# A nanobody against an Acinetobacter Arc family DNA-binding protein

The target is an Arc family DNA-binding protein from Acinetobacter.

Target sequence: MSDEVQFNLRIPAELKLRIAEAAKTNSRSINAEAQLRLEDSLHKPEDNLVDFESGYKTALTHASLALGRVLSEKGIEWSEIQKTALFMLDEVEKIRRTRQKK

Starting nanobody sequence: QVQLAETGGGLVQPGGARTLSCAASESIANMFMIGWYRQAPGKPRELVAEISRGGSTDYGDSLKGRFTISRDNAANTVNLQMNNLAPEDTALYYCNAWEFLLLLFEDYWGQGTQVTVSS

Predicted starting complex, target first:
Amino acid sequence: MSDEVQFNLRIPAELKLRIAEAAKTNSRSINAEAQLRLEDSLHKPEDNLVDFESGYKTALTHASLALGRVLSEKGIEWSEIQKTALFMLDEVEKIRRTRQKK
Amino acid sequence: QVQLAETGGGLVQPGGARTLSCAASESIANMFMIGWYRQAPGKPRELVAEISRGGSTDYGDSLKGRFTISRDNAANTVNLQMNNLAPEDTALYYCNAWEFLLLLFEDYWGQGTQVTVSS
């Protein structure tokens, strides 16, 4: 349970448009999109002077660990788990690049 | 441990060109992602260019077209060609690599090479 308050900002119009487009793509309100991004920004380590790449690496790490857990529960050998995770990550990177070229 | 060494920095005139090279102590073919970041004094470090295992490239905003990243597996280097340099390109340029091992990424950084564009 959270106590929500109003937080008023003045930002460049272009930035507002980018946040609105992201919210639309992610099927959520502009407020929800902005809140998630602010929360993500506050949890980053100080020496992580960030960009998308740091969050992307974290997401890929979480995905590979999750895949590893699922495959291990199915009795798949470790060497196959590592190889399969790498193949998945290569495919995720291809998908990311394709979407960014638009 | 992977060690990355940058070369090619220095002083260059506006409009000039320069090639940076990153040599790795292990095969760059094993890196999931390898590329270049830069940091000017008082500014956050930002992506310049990167290239994936599959050869896909990405560039920082407004750098595409002027900067080109390429991988030379025979020389075991990743190169950054920089054209039409301007004073705002003055920064310390770092090589960075992500190695995927044991379901985790290891993140490696070079010491950086300074590129200074003087008017």
């Amino acid at each position: 349970m959270s106590d929500e308050v109003q937080f008023n900002l003045r930002i460049p119009a272009e930035l507002k448009l980018r946040i609105a487009e992201a919210a639309k793509t992610n099927s959520r309100s502009i407020n929800a999109e902005a809140q998630l991004r602010l929360e993500d920004s506050l949890h980053k380590p100080e020496d992580n002077l960030v960009d998308f790449e740091s969050g992307y690496k974290t997401a890929l790490t979480h995905a590979s660990l999750a895949l590893g857990r699922v495959l291990s529960e199915k009795g798949i050998e470790w060497s196959e788990i590592q190889k399969t995770a790498l193949f998945m990550l290569d495919e995720v990177e291809k998908i990311r690049r394709t979407r960014q070229k638009k | 441990q992977v060690q990355l060494a940058e070369t090619g920095g220095g002083l260059v005139q506006p409009g000039g060109a320069r090639t940076l090279s990153c040599a790795a102590s292990e095969s760059i073919a094993n890196m999931f992602m390898i590329g270049w970041y830069r940091q000017a004094p008082g500014k956050p470090r930002e992506l310049v260019a990167e290239i994936s295992r599959g050869g896909s490239t990405d560039y920082g905003d407004s750098l595409k077209g002027r900067f080109t990243i390429s991988r030379d597996n025979a020389a075991n280097t990743v190169n950054l060609q920089m054209n039409n340099l301007a004073p705002e390109d003055t920064a310390l340029y770092y090589c960075n690599a992500w190695e995927f091992l044991l379901l985790l990424f290891e993140d490696y950084w070079g010491q950086g090479t300074q590129v200074t564009v003087s008017s």

All structures and binding effects described here are predicted by computation, and none has been measured.

## Step 1: S52R and D58E

Within the binder, the S52R and D58E mutations decrease predicted affinity, so the starting design remains the template, the best design so far. In the template, S52 rests against target E93, and D58 forms salt bridges with target R96 and R97. The variant cannot be placed reliably, which leaves the cause open.

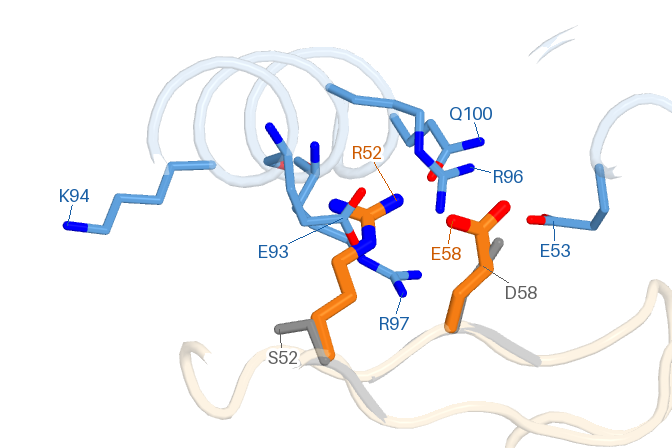
S52R and D58E overlaid on the earlier pose near target E93, R96 and R97, with old side chains gray, new ones orange and target residues blue. The close-ups each come from a single predicted structure, whose polar contacts are dashed; the text goes by what most predictions agree on, which may be fewer bonds.

## Step 2: R53M and S56T

The R53M and S56T substitutions sharply reduce predicted affinity and are dropped. Binder R53 lies against target L86 and pairs with D90, while binder S56 touches target R97. Methionine cannot preserve that salt bridge, but with two mutations and an uncertain pose, the loss cannot be assigned to it.

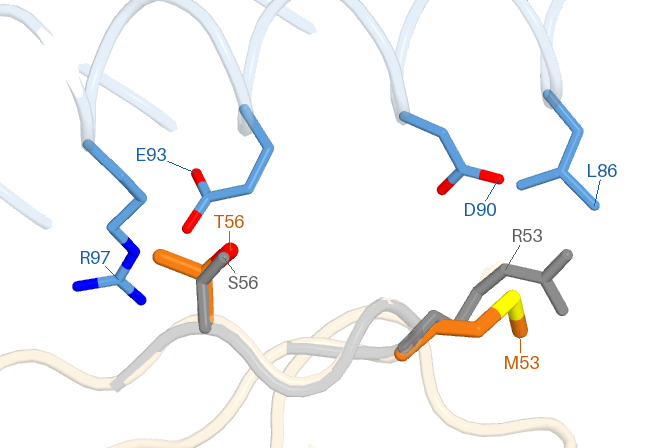
R53M and S56T overlaid on the earlier pose beside target L86, D90 and R97.

## Step 3: F32L, R53H, W98H and F100W

Relative to the template, the variant with F32L, R53H, W98H and F100W is expected to bind far worse and is set aside. Binder F32 and F100 cover a largely nonpolar patch that includes target L60, A85, L86 and L89, and binder W98 meets target Y56 and K57. Resizing all three while replacing R53 may spoil the fit, although no dependable pose shows how.

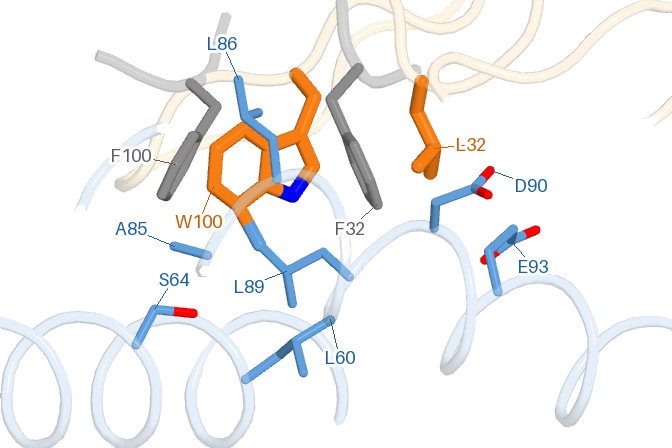
F32L and F100W near target L60, A85, L86 and L89.

## Step 4: L102I

The L102I variant and the template are predicted to bind about equally, and leucine stays. Either isomer touches target W78 and makes a backbone hydrogen bond to target Q82, so the position of the side-chain branch appears to matter little.

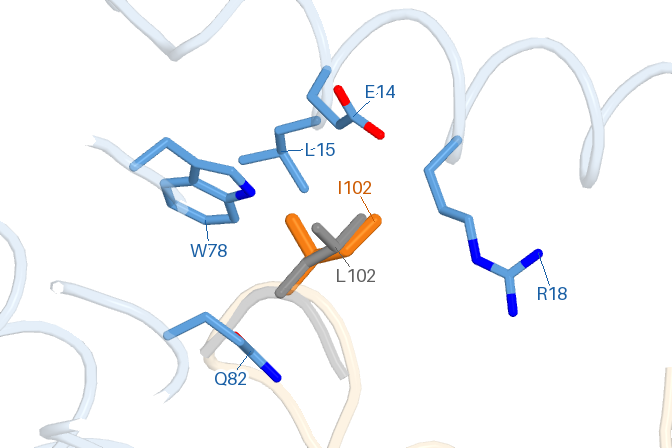
L102I near target W78 and Q82, with the old binder overlaid on the new pose.

## Step 5: S52E

With S52E, predicted affinity is compromised, and the template keeps its serine. Glutamate would put a negative charge where S52 touches target E93. Repulsion is a plausible cause, though the variant's pose is too uncertain to confirm it.

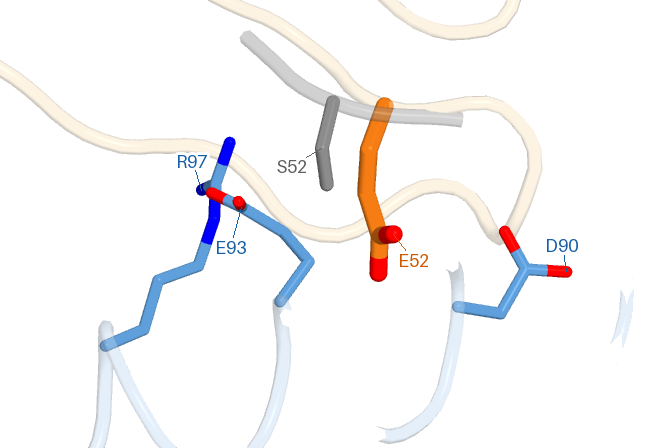
S52E beside target D90, E93 and R97.

## Step 6: L101R

Against the template, L101R wins on predicted affinity and is carried forward. Both leucine and arginine only graze target Q82, so the local contacts do not explain the gain. Elsewhere, binder framework residue L47 comes into contact with target L49.

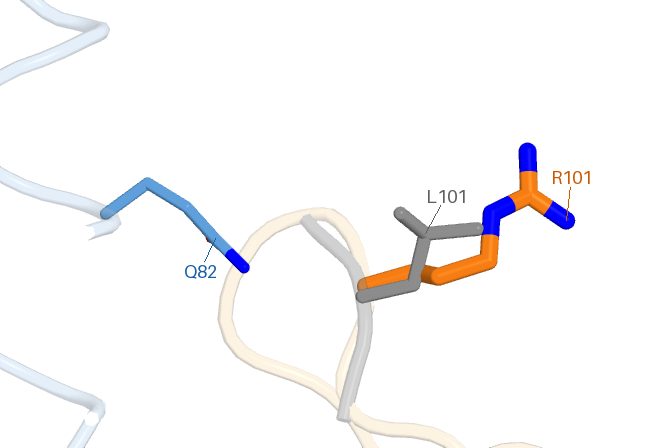
L101R beside target Q82.

## Step 7: L103R and L104V

The L103R and L104V mutations greatly decrease the binder's computed affinity, and neither is kept. Binder L103 nestles against target W78 and I81, its backbone hydrogen-bonded to S64 and Q82, while binder L104 meets target L65. No reliable pose emerges, but a charge among nonpolar neighbours and a shorter side chain next door could both be costly.

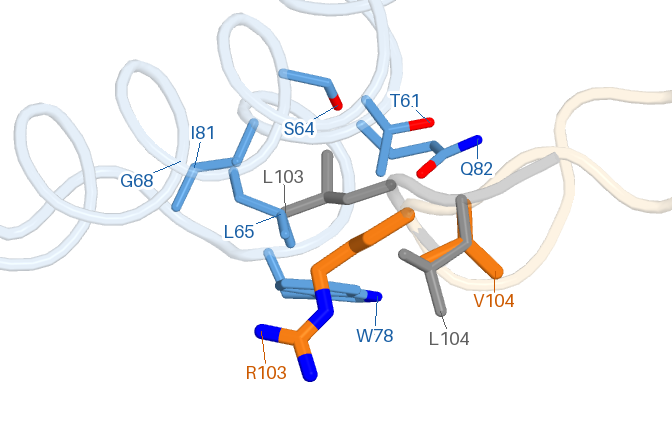
L103R and L104V overlaid on the earlier pose near target L65, W78 and I81.

## Step 8: S56W, W98E and F105V

The S56W, W98E and F105V substitutions strongly reduce predicted affinity, leaving the template unchanged. They add bulk beside target R97 and remove aromatic rings that cover target Y56, K57, L60 and L89. Crowding or lost packing could be responsible, but the variant has no trustworthy pose to distinguish them.

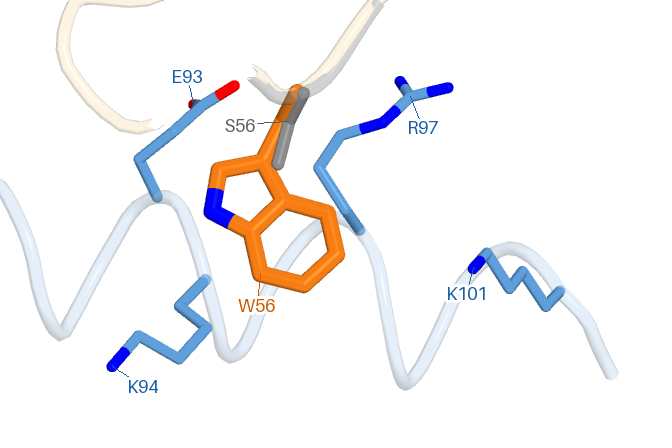
S56W overlaid on the earlier pose near target K94, R97 and K101.

## Step 9: M33I, D58F and F100L

Relative to the template, the variant with M33I, D58F and F100L is expected to bind worse and is discarded. Binder I33 presses on target E93, which methionine only brushed. F58 trades a salt bridge with target R97 for packing against R97 and Q100. Binder L100 keeps target L86 and L89 but loses S64 and A85. Binder E50 also approaches the like-charged target E93, adding another possible penalty.

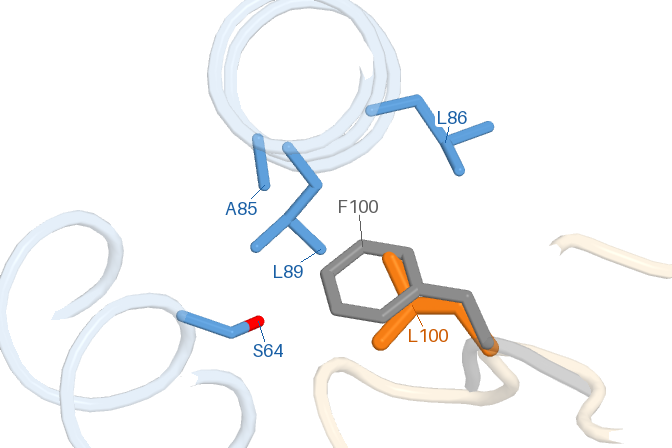
F100L near target S64, A85, L86 and L89, with the old binder overlaid on the new pose.

## Step 10: L102F, L103M, F105S and D107E

The variant with L102F, L103M, F105S and D107E is predicted to bind much more weakly than the template, which stands. These CDR3 positions span the target from K57 to W78 and Q82. Serine would give up the nonpolar contact of F105 with target L60 and L89, but four mutations and an unresolved pose allow no single explanation.

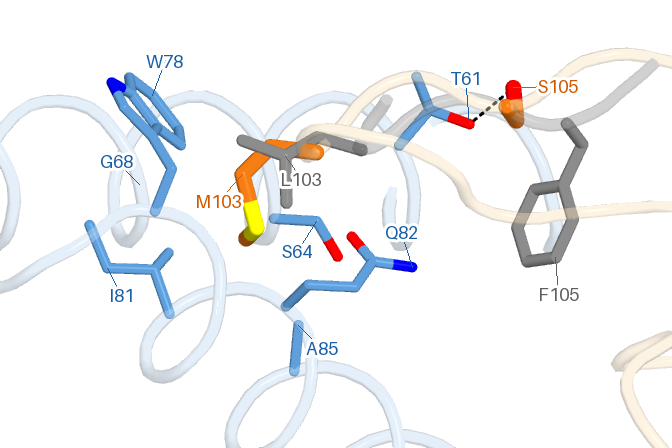
L103M and F105S near target T61, S64, W78 and I81.

## Step 11: D58Y and L104Y

With D58Y and L104Y, predicted affinity is improved, and both enter the template. Binder D58 paired with target R97 but sat near the acidic E53. Y58 instead hydrogen-bonds to target E93 and lies against R96, R97 and Q100. Binder Y104 retains target L65, adds L36 and T61, and hydrogen-bonds to D40. Tyrosine offers a broad ring with a polar tip, which may suit both mixed surfaces, though the two contributions cannot be separated.

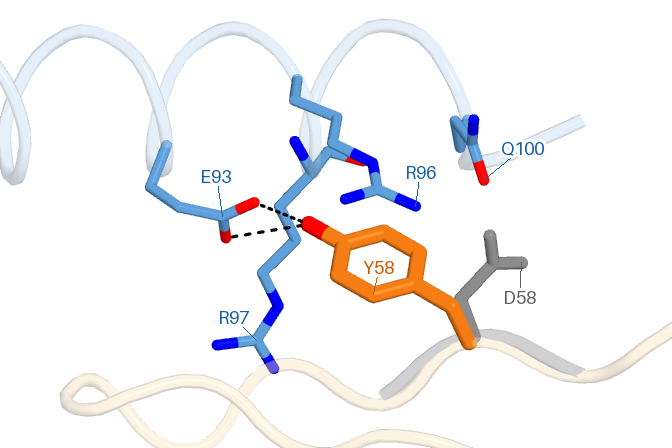
D58Y near target E93, R96, R97 and Q100, with the old binder overlaid on the new pose.

## Step 12: S52H, G54R, L102N and F105V

The variant with S52H, G54R, L102N and F105V beats the template on predicted affinity and replaces it. Binder H52 keeps contact with target E93 and adds a hydrogen bond to D90. R54 forms a salt bridge to the same aspartate, where glycine had no steady partner.

In CDR3, N102 only skims target Q35, E39 and W78, against which leucine had rested. V105 gives up target L60 and L89, keeps K57 and gains a backbone hydrogen bond to T61. The new polar bonds plausibly outweigh the lost packing.

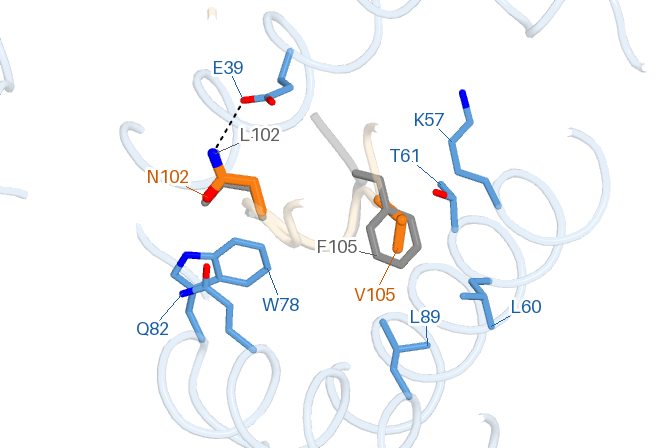
L102N and F105V near target E39, K57, T61 and W78.

## Step 13: F32I and Y104D

Within the binder, F32I and Y104D cause a large decrease in predicted affinity and are rejected. Binder F32 spans target L86, L89, D90 and E93, whereas I32 reaches only L89. D104 loses the tyrosine's broad packing and its hydrogen bond to target D40, and scarcely reaches T61. Both sites lose contact, so either may contribute.

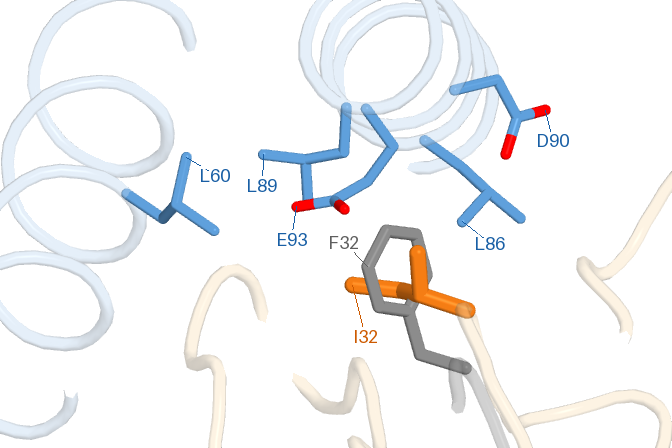
F32I among target L60, L86, L89, D90 and E93.

## Step 14: R53Y and Y58L

The R53Y and Y58L substitutions greatly reduce modelled affinity, and the template is retained. Binder Y53 still touches target L86 but exchanges the salt bridge with D90 for a hydrogen bond. L58 contacts target R97, as tyrosine does in the template. Binder E50 nears target E93 yet gains a salt bridge to R96. These mixed changes do not readily explain so large a loss.

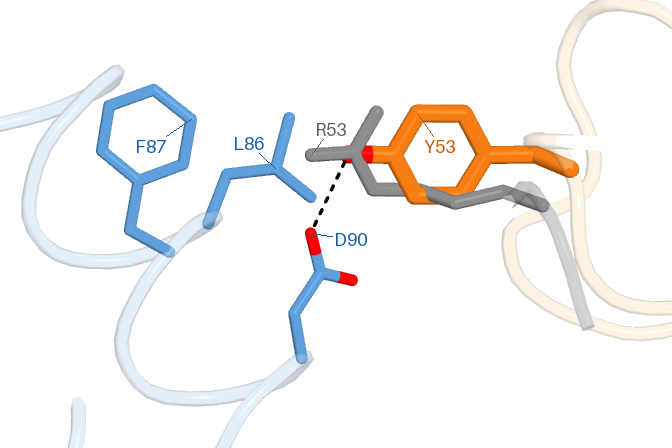
R53Y beside target L86, F87 and D90.

## Step 15: R53I, F100L and D107E

Relative to the template, the variant with R53I, F100L and D107E is expected to bind about the same and is not adopted. Binder I53 rests on target L86 and D90 without a salt bridge, and L100 matches phenylalanine's contacts with target A85, L86 and L89. E107 loses the pairing with target K57 and lies near the acidic E53. A new hydrogen bond from binder Y37 to target R97 may partly compensate.

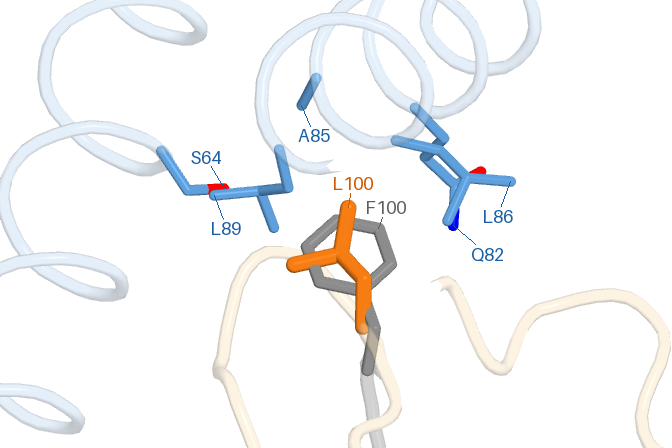
F100L beside target A85, L86 and L89.

## Step 16: M33T, R53I and F100L

The variant with M33T, R53I and F100L is predicted to bind more tightly and becomes the template. Binder T33 adds a hydrogen bond to target E93, which methionine merely leaned on. I53 and L100 make the same contacts as in step 15, while D107 keeps its salt bridge to target K57. The advantage over that variant could come from T33, from retaining D107, or from both.

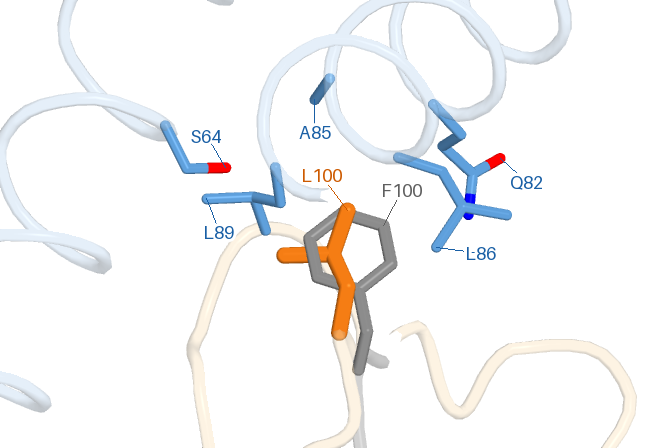
F100L with target S64, Q82, A85, L86 and L89.

## The resulting design

The step 16 variant is the best overall and is predicted to bind far better than the start, in a confidently modelled pose. It carries M33T, S52H, R53I, G54R, D58Y, F100L, L101R, L102N, L104Y and F105V.

Final sequence: QVQLAETGGGLVQPGGARTLSCAASESIANMFTIGWYRQAPGKPRELVAEIHIRGSTYYGDSLKGRFTISRDNAANTVNLQMNNLAPEDTALYYCNAWELRNLYVEDYWGQGTQVTVSS

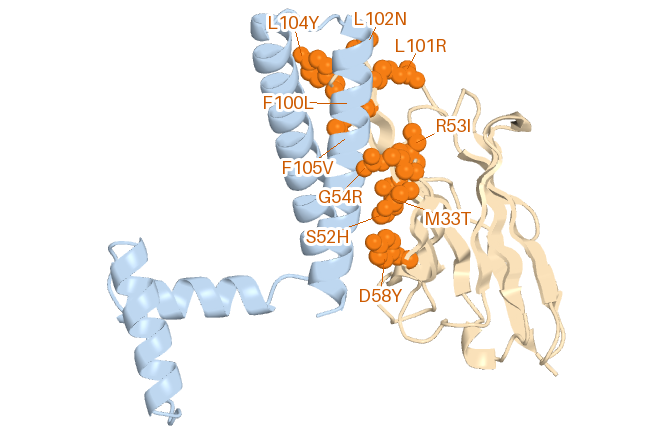
The final complex, with the target pale blue, the binder pale orange and side chains that differ from the start as orange spheres.

## What this target wants from a binder

The predictions favor nonpolar cover for the target's helices. Binder F32, I53 and L100 share the patch formed by target L60, A85, L86 and L89. Binder L103 meets target W78 and I81, while the rings of W98 and Y104 lie against target Y56 and L65, respectively. Positions 100 and 105 accept smaller aliphatic residues in some combinations, and 102 accepts isoleucine or, alongside other mutations, asparagine.

Around this core, the predictions favor complementary polar groups: a hydroxyl at binder 33 for target E93, arginine at 54 for target D90 and E91, and acids at 50 and 107 for target R97 and K57. Histidine at 52 and tyrosine at 58 lie along the target's long charged side chains. Arginine at 101 is also favored, for unclear reasons.

The predictions disfavor glutamate at binder 52, beside target E93. They also disfavor combinations that shrink F32, replace W98, put a charge at 103 or 104, or pair Y53 with L58. Because most mutations come in groups, these preferences are firmer for the combinations than for any single residue.